# Reshaping a minibinder against an RCK C-terminal domain

The binder covers a patch of β-strands and adjoining loops on its target, an RCK C-terminal domain-containing protein from Thermaceae. It is a 64-residue minibinder that rests two helices on this surface and pairs one of its own strands with a target strand.

The target's sequence: MKVEEVVLPGVGRKYTITVKSGDRIVIVVHSSGKRELQYFEAGEEDEPTVALDLTDEEARELGAILAGVLFHPEAVGDTRSKLGAKVIEWVKVLPGSKLAGKRVGDLALPPGAHLLAVDRPGAPLIPHPGPDVVLEVGDTLVVAGSREAVEALKGSF

The starting binder's sequence: SSKEESAKELKELLFKLLGGKASPEYMEEFFKRVLKIFLSDNEPEFEVIIRKDGKEYTVPINLD

Computed backbone of the complex, before any changes:
């Protein structure tokens, strides 16, 4: 793989990536964080097959997927069962939730459901929240368990 | 090994999704607790489904 980098004064940086097939990927990283992405088939110099713009957030997620950090290509097709799957989920305490104002120790967690953390905006993460922690609207709960246990927990909110 | 790679991949994903609010020490204890919860089912292969902000990630785990 060949990578060429050019600084674009007042704009950002341009990367031209030539892969083994001879195809090219051209990426302009703007100083704003915006990305322009173009794909050229081998032998095509002027007209990209694909052209799109990405936000900074979109580009970071795409990069993680390409690197295999956030998504593994699944060998799905033989035993993808949604029953018995292990789940970790971020669940927000919304306005009107039955959880708002409750102590963690007063929660009736379904069997096999676990509360791993409370993420409160503007505050440090509350790991392994003790029974005296009071849940508030705007909190995000990090919960874990079987699919059934997590769905049952969400259904009681 | 592939089991070490599976565990590392899950830990790295969880670290990212905690948004930098987790110390290295917390991440080790958090990950140990996650494994303790999930390994109690005595299943050598399983999938961890992670859901945050309307996105779903699947991490296959093989402990054999």
């Amino acid at each position: 793989m060949k990578v060429e980098e050019v600084v674009l004064p007042g704009v950002g940086r341009k990367y031209t990536i030539t892969v083994k097939s001879g195809d090219r990927i051209v990426i302009v990283v703007h100083s704003s964080g915006k990305r322009e992405l173009q794909y050229f088939e081998a032998g095509e110099e002027d007209e990209p097959t694909v052209a799109l713009d990405l936000t900074d957030e979109e580009a970071r997620e795409l990069g993680a997927i390409l690197a295999g950090v956030l998504f593994h290509p699944e060998a799905v097709g033989d035993t993808r069962s949604k029953l018995g799957a292990k789940v970790i989920e971020w669940v927000k305490v919304l306005p009107g939730s039955k959880l708002a104002g409750k102590r963690v120790g007063d929660l009736a967690l379904p069997p096999g459901a676990h509360l791993l953390a409370v993420d409160r905006p503007g505050a440090p993460l509350i790991p392994h929240p003790g029974p005296d922690v009071v849940l508030e609207v705007g909190d995000t709960l990090v919960v874990a368990g079987s699919r059934e246990a997590v769905e049952a927990l969400k259904g009681s909110f | 090994s592939s089991k070490e790679e599976s565990a590392k991949e899950l830990k790295e994903l969880l670290f990212k999704l905690l948004g930098g609010k987790a110390s290295p020490e917390y991440m080790e204890e958090f990950f140990k607790r996650v494994l303790k919860i999930f390994l109690s089912d005595n299943e050598p292969e399983f999938e961890v489904i992670i859901r945050k902000d309307g996105k779903e990630y699947t991490v296959p785990i093989n402990l054999d």

Every structure here is computed, and every verdict rests on predicted interface scores, with no affinity measured. Each round makes replacements in the parent, the best binder up to that point.

## Round 1: glutamate in place of Leu18, leucine in place of Phe38

The binder's Leu18 lies against target Trp90 and Leu125, and its Phe38 against target Lys86, Ile88, Ala144 and Gly145. What happens when one gains a charge and the other loses its ring?

Predicted binding is sharply reduced, and no reliable complex emerges. Burying a carboxylate or leaving a cavity could each be responsible.

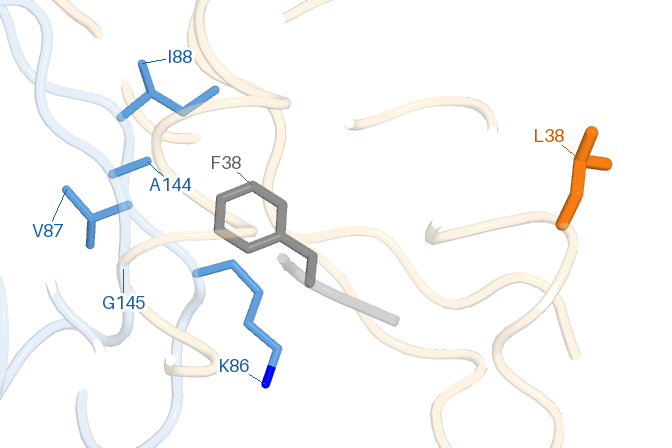
Leucine in place of Phe38, overlaid on the parent's pose near target Lys86, Ile88 and Ala144, with the old side chain gray, the new orange and target residues blue. Throughout, dashed lines are the polar contacts of just the one model drawn; the text goes by what most predictions agree on, which may be fewer bonds.

## Round 2: glutamate in place of Lys16, valine in place of Leu17

In the binder's first helix, Lys16 has no lasting contact, while Leu17 touches target Trp90. Do a reversed charge and a shorter side chain matter?

Predicted binding is essentially unchanged, so the parent stays. Glu16 finds no partner, and Val17 still reaches the tryptophan. Binder Leu18 loses its contacts while binder Lys21 and Ala22 engage target Leu125, shifts that may cancel out.

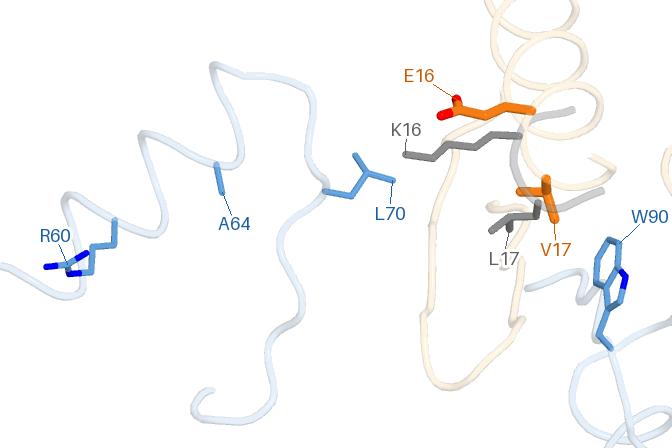
Valine in place of Leu17 and glutamate in place of Lys16, with target Arg60, Leu70 and Trp90.

## Round 3: leucine in place of Arg51, arginine in place of Tyr57

Arg51, on the binder's first strand, makes backbone hydrogen bonds with target Ile88 and Trp90. Its side chain forms salt bridges with target Glu89 and Glu151, but also nears the like charges of target Arg147 and Lys154. Tyr57 has no consistent partner. How does moving the positive charge play out?

The variant is far inferior by the score. Leu51 keeps the backbone bonds but loses both salt bridges, and Arg57 gains nothing. The bridges probably outweigh the nearby repulsion, though the second replacement may also cost something.

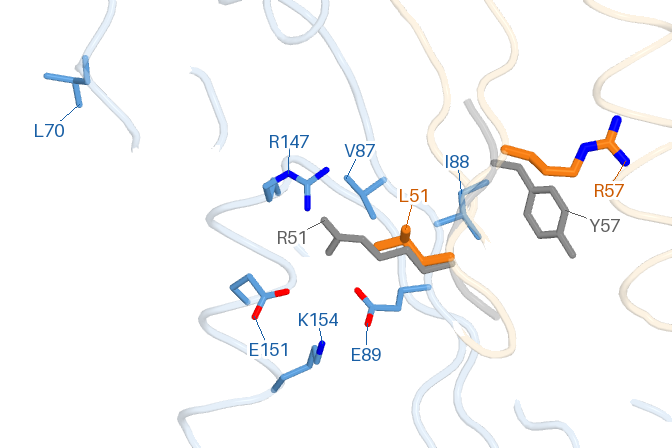
Leucine in place of Arg51 and arginine in place of Tyr57, with target Leu70, Glu89 and Glu151.

## Round 4: phenylalanine in place of Leu18, leucine in place of Arg33

Leu18 meets target Trp90 and Leu125. Arg33, in the second helix, leans on target Leu116 and His128 and hydrogen-bonds to the backbone of target Leu115. What does a more hydrophobic pair do?

Predicted affinity holds about level, and neither replacement is kept. Phe18 additionally reaches target Val142, while Leu33 keeps the packing without the hydrogen bond. A gain may be offsetting a loss.

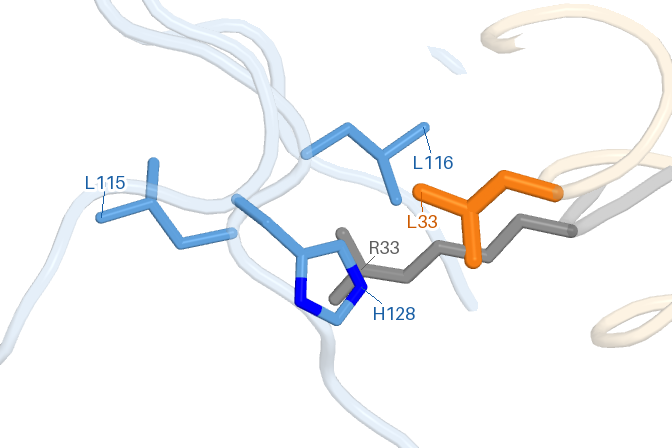
Leucine in place of Arg33, with target Leu115, Leu116 and His128.

## Round 5: phenylalanine in place of Val34, tryptophan in place of Phe38, isoleucine in place of Val48

All three original binder residues touch target Ile88, and Phe38 also meets target Lys86, Ala144 and Gly145. How does this cluster respond to larger side chains?

By the model, the variant is much less likely to bind, and its position on the target is uncertain. Three enlargements around one residue plausibly overcrowd it.

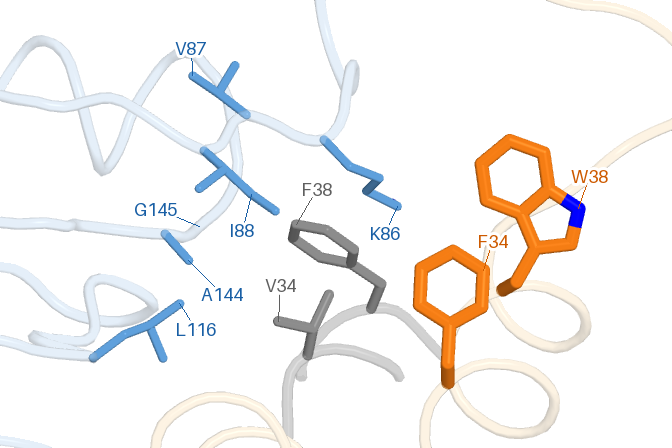
Tryptophan in place of Phe38 and phenylalanine in place of Val34, overlaid on the parent's pose near target Ile88, Leu116 and Ala144.

## Round 6: phenylalanine in place of Leu13, leucine in place of Asp41, phenylalanine in place of Tyr57

Of these binder residues, only Asp41 steadily touches the target, forming a salt bridge with its Lys86. What follows when all three sites carry nonpolar side chains?

Predicted affinity decreases steeply, with no dependable pose. Leucine cannot pair with the lysine's charge, which makes it the natural suspect, although the phenylalanines are not cleared.

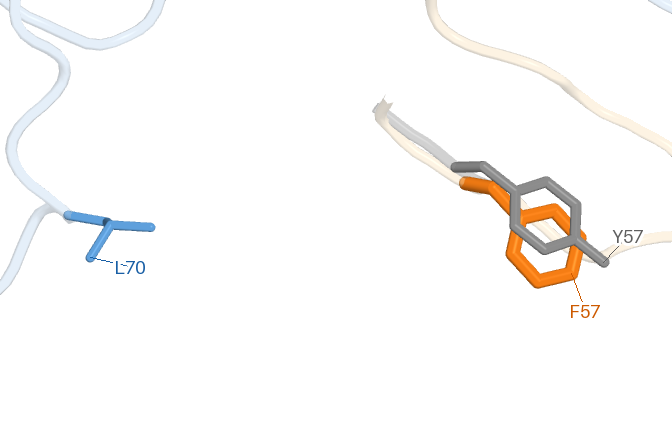
Phenylalanine in place of Tyr57, with target Leu70.

## Round 7: leucine in place of Glu43, valine in place of Glu47

The binder's loop residue Glu43 also forms a salt bridge with target Lys86, and its strand residue Glu47 bonds to that lysine backbone to backbone. What is the effect of removing both acids?

Predicted binding is improved, and this variant becomes the parent. Leu43 only grazes the lysine, while Val47 keeps the backbone bond. The pose shifts, and binder Lys21 gains a backbone bond with target Leu125. Valine's preference for strands may help, and the lost salt bridge appears dispensable.

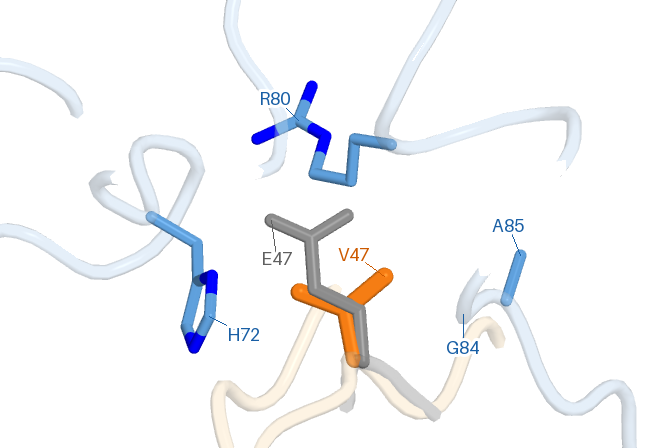
Valine in place of Glu47, with the old binder overlaid on the new pose near target His72, Arg80 and Ala85.

## Round 8: aspartate in place of Glu45, glutamate in place of Phe46

On the binder's first strand, Glu45 makes no regular contact and Phe46 rests against target Lys86. How does an acid compare with a ring beside that lysine?

The variant is much inferior by the score and cannot be placed reliably. The ring may be needed to cover the lysine's hydrocarbon stem, and aspartate is also a poor strand former.

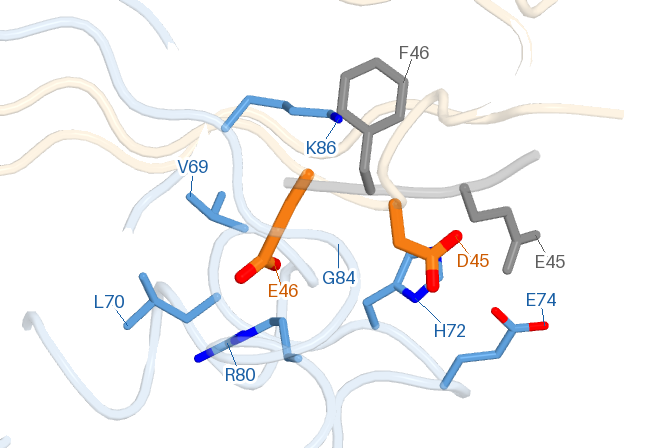
Glutamate in place of Phe46 and aspartate in place of Glu45, overlaid on the parent's pose near target His72, Arg80 and Lys86.

## Round 9: methionine in place of Leu18, histidine in place of Asp41

In this parent, Leu18 touches target Trp90, and Asp41 pairs with target Lys86. How do a flexible chain and a polar ring fare here?

Predicted binding is greatly reduced, leaving no trustworthy pose. Methionine is a mild change where phenylalanine was tolerated, so suspicion again falls on losing Asp41's charge.

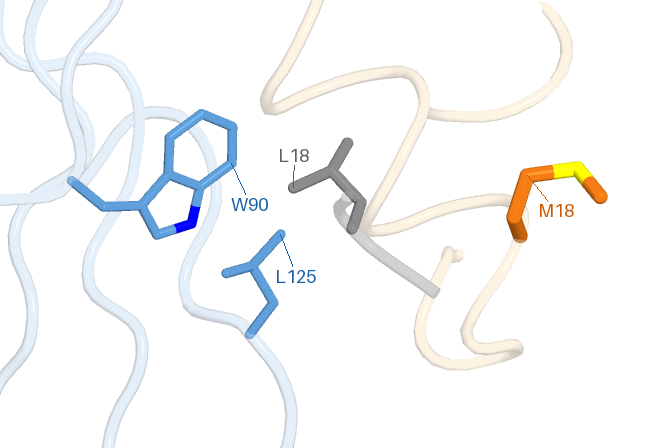
Methionine in place of Leu18, overlaid on the parent's pose near target Trp90 and Leu125.

## Round 10: tyrosine in place of Lys16, methionine in place of Tyr26

Lys16 has no stable partner, and Tyr26 sits on target Pro127. What comes of adding a ring to the first helix and taking one from the second?

This design is more likely to bind, by the model, and both replacements carry forward. Met26 keeps the proline contact, Tyr16 makes a backbone hydrogen bond with target Arg60, and binder Leu13 now meets target Val69. The first helix's wider footprint may explain the gain.

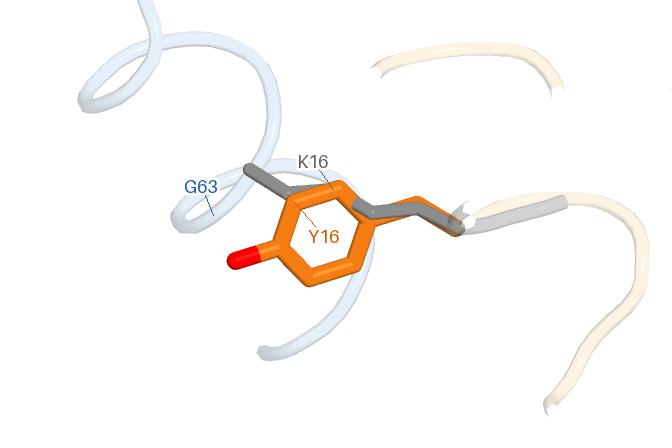
Tyrosine in place of Lys16, with the old binder overlaid on the new pose near target Gly63.

## Round 11: isoleucine in place of Leu18, tyrosine in place of Phe38

Leu18 now touches target Trp90 and Leu125, and Phe38 touches target Lys86, Ile88 and Ala144. Do a moved branch and an added hydroxyl make a difference?

Predicted affinity decreases markedly. Ile18 loses the tryptophan, and Tyr38 retains only the lysine. The hydroxyl probably fits poorly in a snug nonpolar site, but either loss could matter.

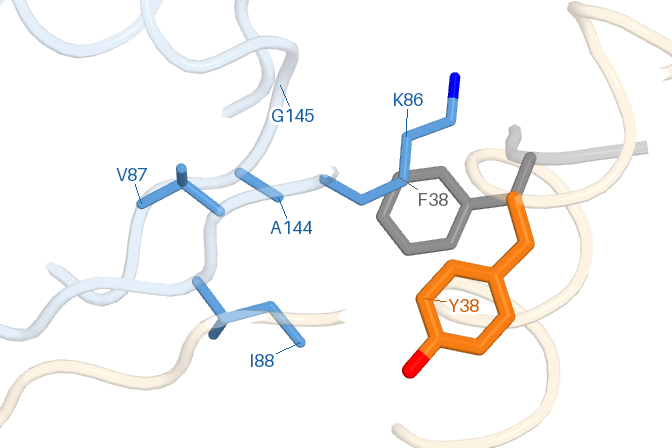
Tyrosine in place of Phe38, with target Lys86, Ile88, Ala144 and Gly145.

## Round 12: methionine in place of Ile37, tryptophan in place of Tyr57

Ile37 lies against target His114, and in this parent Tyr57 lies against target Leu70. What does extra reach do?

The variant is inferior by the score. Met37 adds target Leu116 and Ala144, but Trp57 leaves Leu70 and only brushes target Glu61 and Val69. Binder Ile50 also loses target Trp90. These losses may outweigh the added contacts.

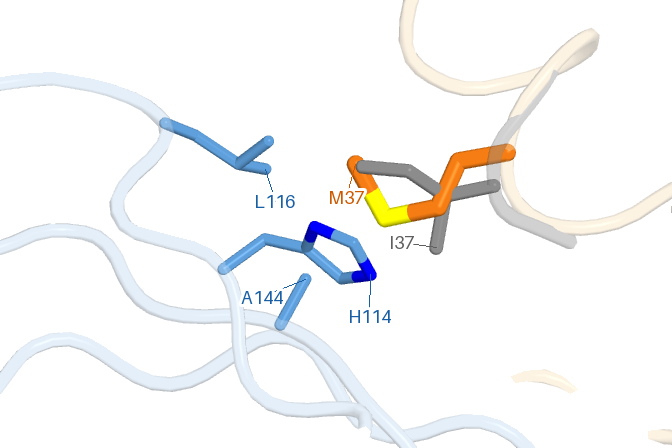
Methionine in place of Ile37, with target His114, Leu116 and Ala144.

## Round 13: aspartate in place of Val47, arginine in place of Lys55

Val47 touches target Ala85 and bonds to the backbone of target Lys86. Lys55, on the binder's second strand, forms salt bridges with target Glu57 and Glu61. Does this rearrangement of charged groups register?

Predicted binding is much the same, and the parent stands. Asp47 keeps the backbone bond and pairs with target Arg80, while Arg55 makes no lasting contact. One ionic interaction may be compensating for the others.

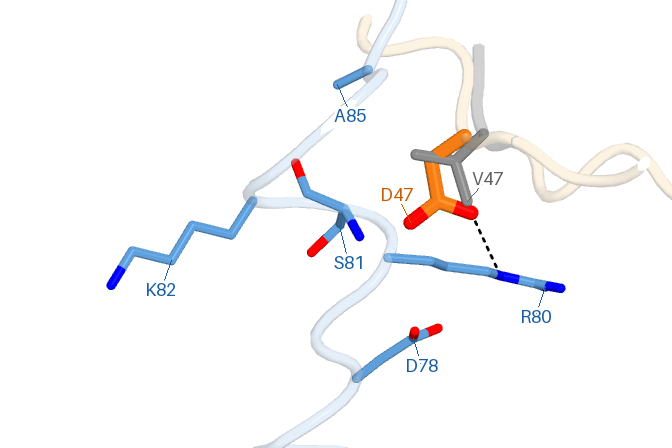
Aspartate in place of Val47, with target Asp78, Arg80 and Ala85.

## Round 14: isoleucine in place of Phe30, alanine in place of Val34, valine in place of Ile50

Phe30 meets target Leu116 and Val142, Val34 meets target Ile88, and Ile50 meets target Ile88 and Trp90. What happens when all three shrink?

Predicted affinity increases, and the trio enters the parent. Ile30 rests on target Leu116 and Pro127, Ala34 skims target Ile88 and Leu116, and Val50 keeps target Ile88. Binder Arg33 gains a hydrogen bond to target His128, and binder Phe38 regains target Gly145. Less bulk may let the second helix seat better.

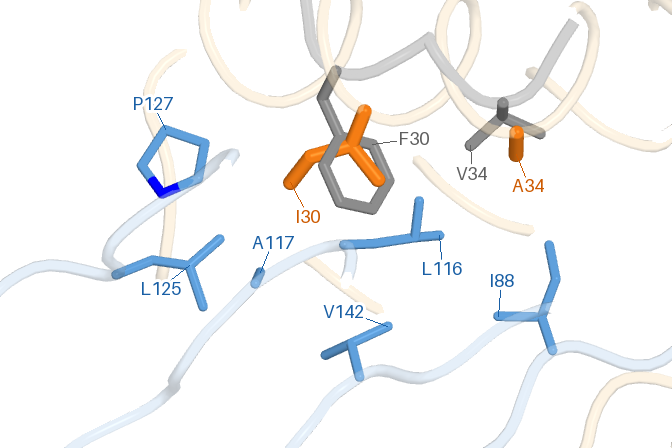
Isoleucine in place of Phe30 and alanine in place of Val34, with target Ile88, Leu116 and Pro127.

## Round 15: asparagine in place of Tyr16, serine in place of Ala34

Both binder residues make only glancing contact here, Tyr16 with target Arg60 and Ala34 with target Ile88 and Leu116. How do small polar residues do instead?

By the model, binding becomes far less likely, and no convincing complex forms. Serine puts a hydroxyl beside nonpolar groups, and both newcomers favor helices less, so either could contribute.

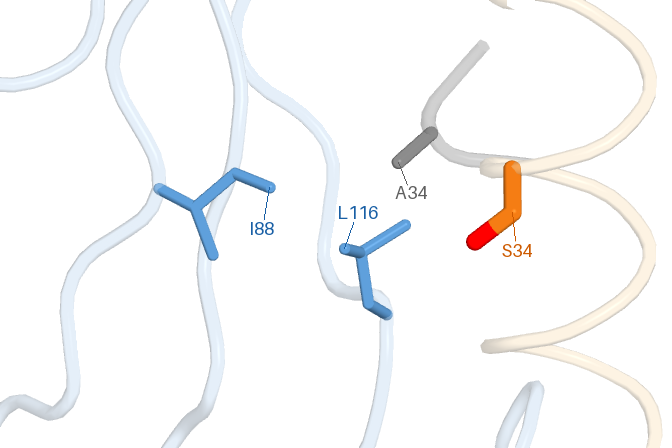
Serine in place of Ala34, overlaid on the parent's pose near target Ile88 and Leu116.

## Round 16: methionine in place of Ile30, valine in place of Ile37, tyrosine in place of Phe46

Ile30 contacts target Leu116 and Pro127, Ile37 contacts target His114, and Phe46 contacts target Lys86. What do three conservative replacements add up to?

Predicted binding is severely reduced, with no credible pose. The contacts offer no clear explanation.

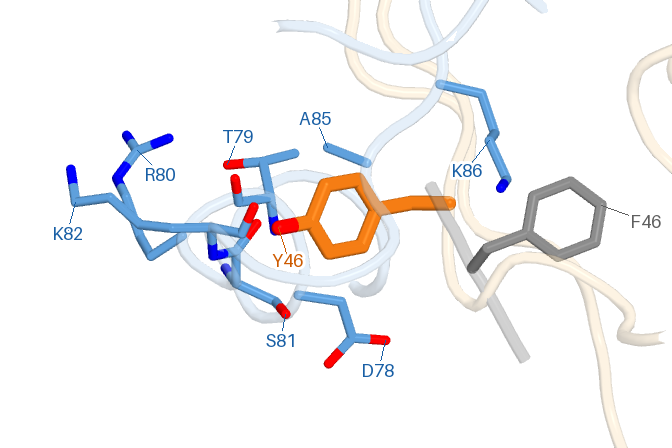
Tyrosine in place of Phe46, overlaid on the parent's pose near target Arg80, Ala85 and Lys86.

## Round 17: threonine in place of Ser23, glutamine in place of Met26

The binder's loop residue Ser23 has no steady partner, and Met26 rests on target Pro127. How does the interface take an extra methyl and an amide?

The variant is about equal by the score and is not adopted. Thr23 remains unengaged, while Gln26 keeps the proline contact, suggesting that this position accepts varied chemistry.

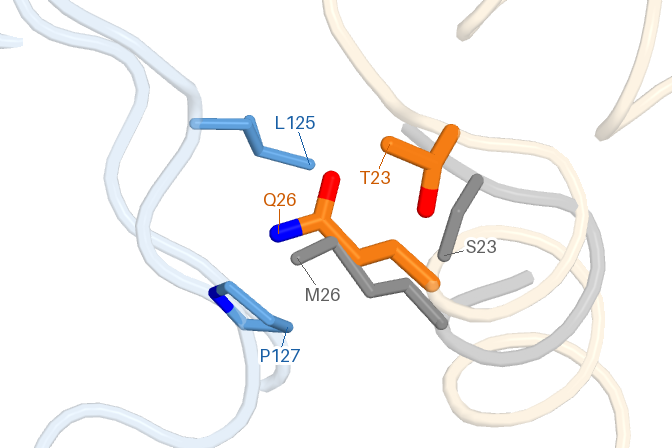
Glutamine in place of Met26 and threonine in place of Ser23, with target Leu125 and Pro127.

## What this target asks of a binder

The best design comes from round 14 and carries Tyr16, Met26, Ile30, Ala34, Leu43, Val47 and Val50. It is far superior to the start by the score, and its interface is predicted with confidence.

Its sequence: SSKEESAKELKELLFYLLGGKASPEMMEEIFKRALKIFLSDNLPEFVVIVRKDGKEYTVPINLD

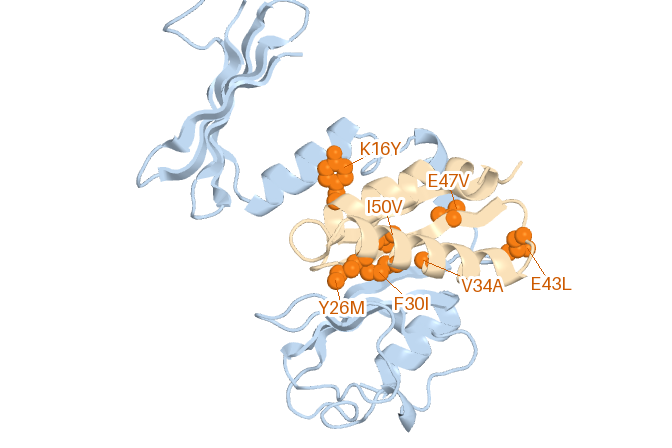
The final complex, with the target pale blue, the binder pale orange and side chains that differ from the start as orange spheres.

Because replacements always come in groups, the roles of single residues remain inferences. The predictions favor a binder strand, at positions 47 to 51, whose backbone pairs with target Lys86, Ile88 and Trp90. Around target Ile88 and Leu116 they favor closely fitted nonpolar side chains: phenylalanine at binder position 38, isoleucine at 30 and 37, alanine at 34, and valine at 48 and 50. Hydrophobic residues at binder positions 17 and 18 cover target Trp90.

They also favor keeping binder Asp41 and Phe46 against target Lys86, and binder Arg51 against target Glu89 and Glu151. Binder positions 26 and 47 are more forgiving, and the acid at 43 seems unnecessary.

The modelled results argue against crowding target Ile88, adding hydroxyls at binder positions 34, 38 or 46, and giving up the charges at 41 and 51. Every variant that alters binder Phe38, Asp41 or Phe46 has much weaker predicted binding.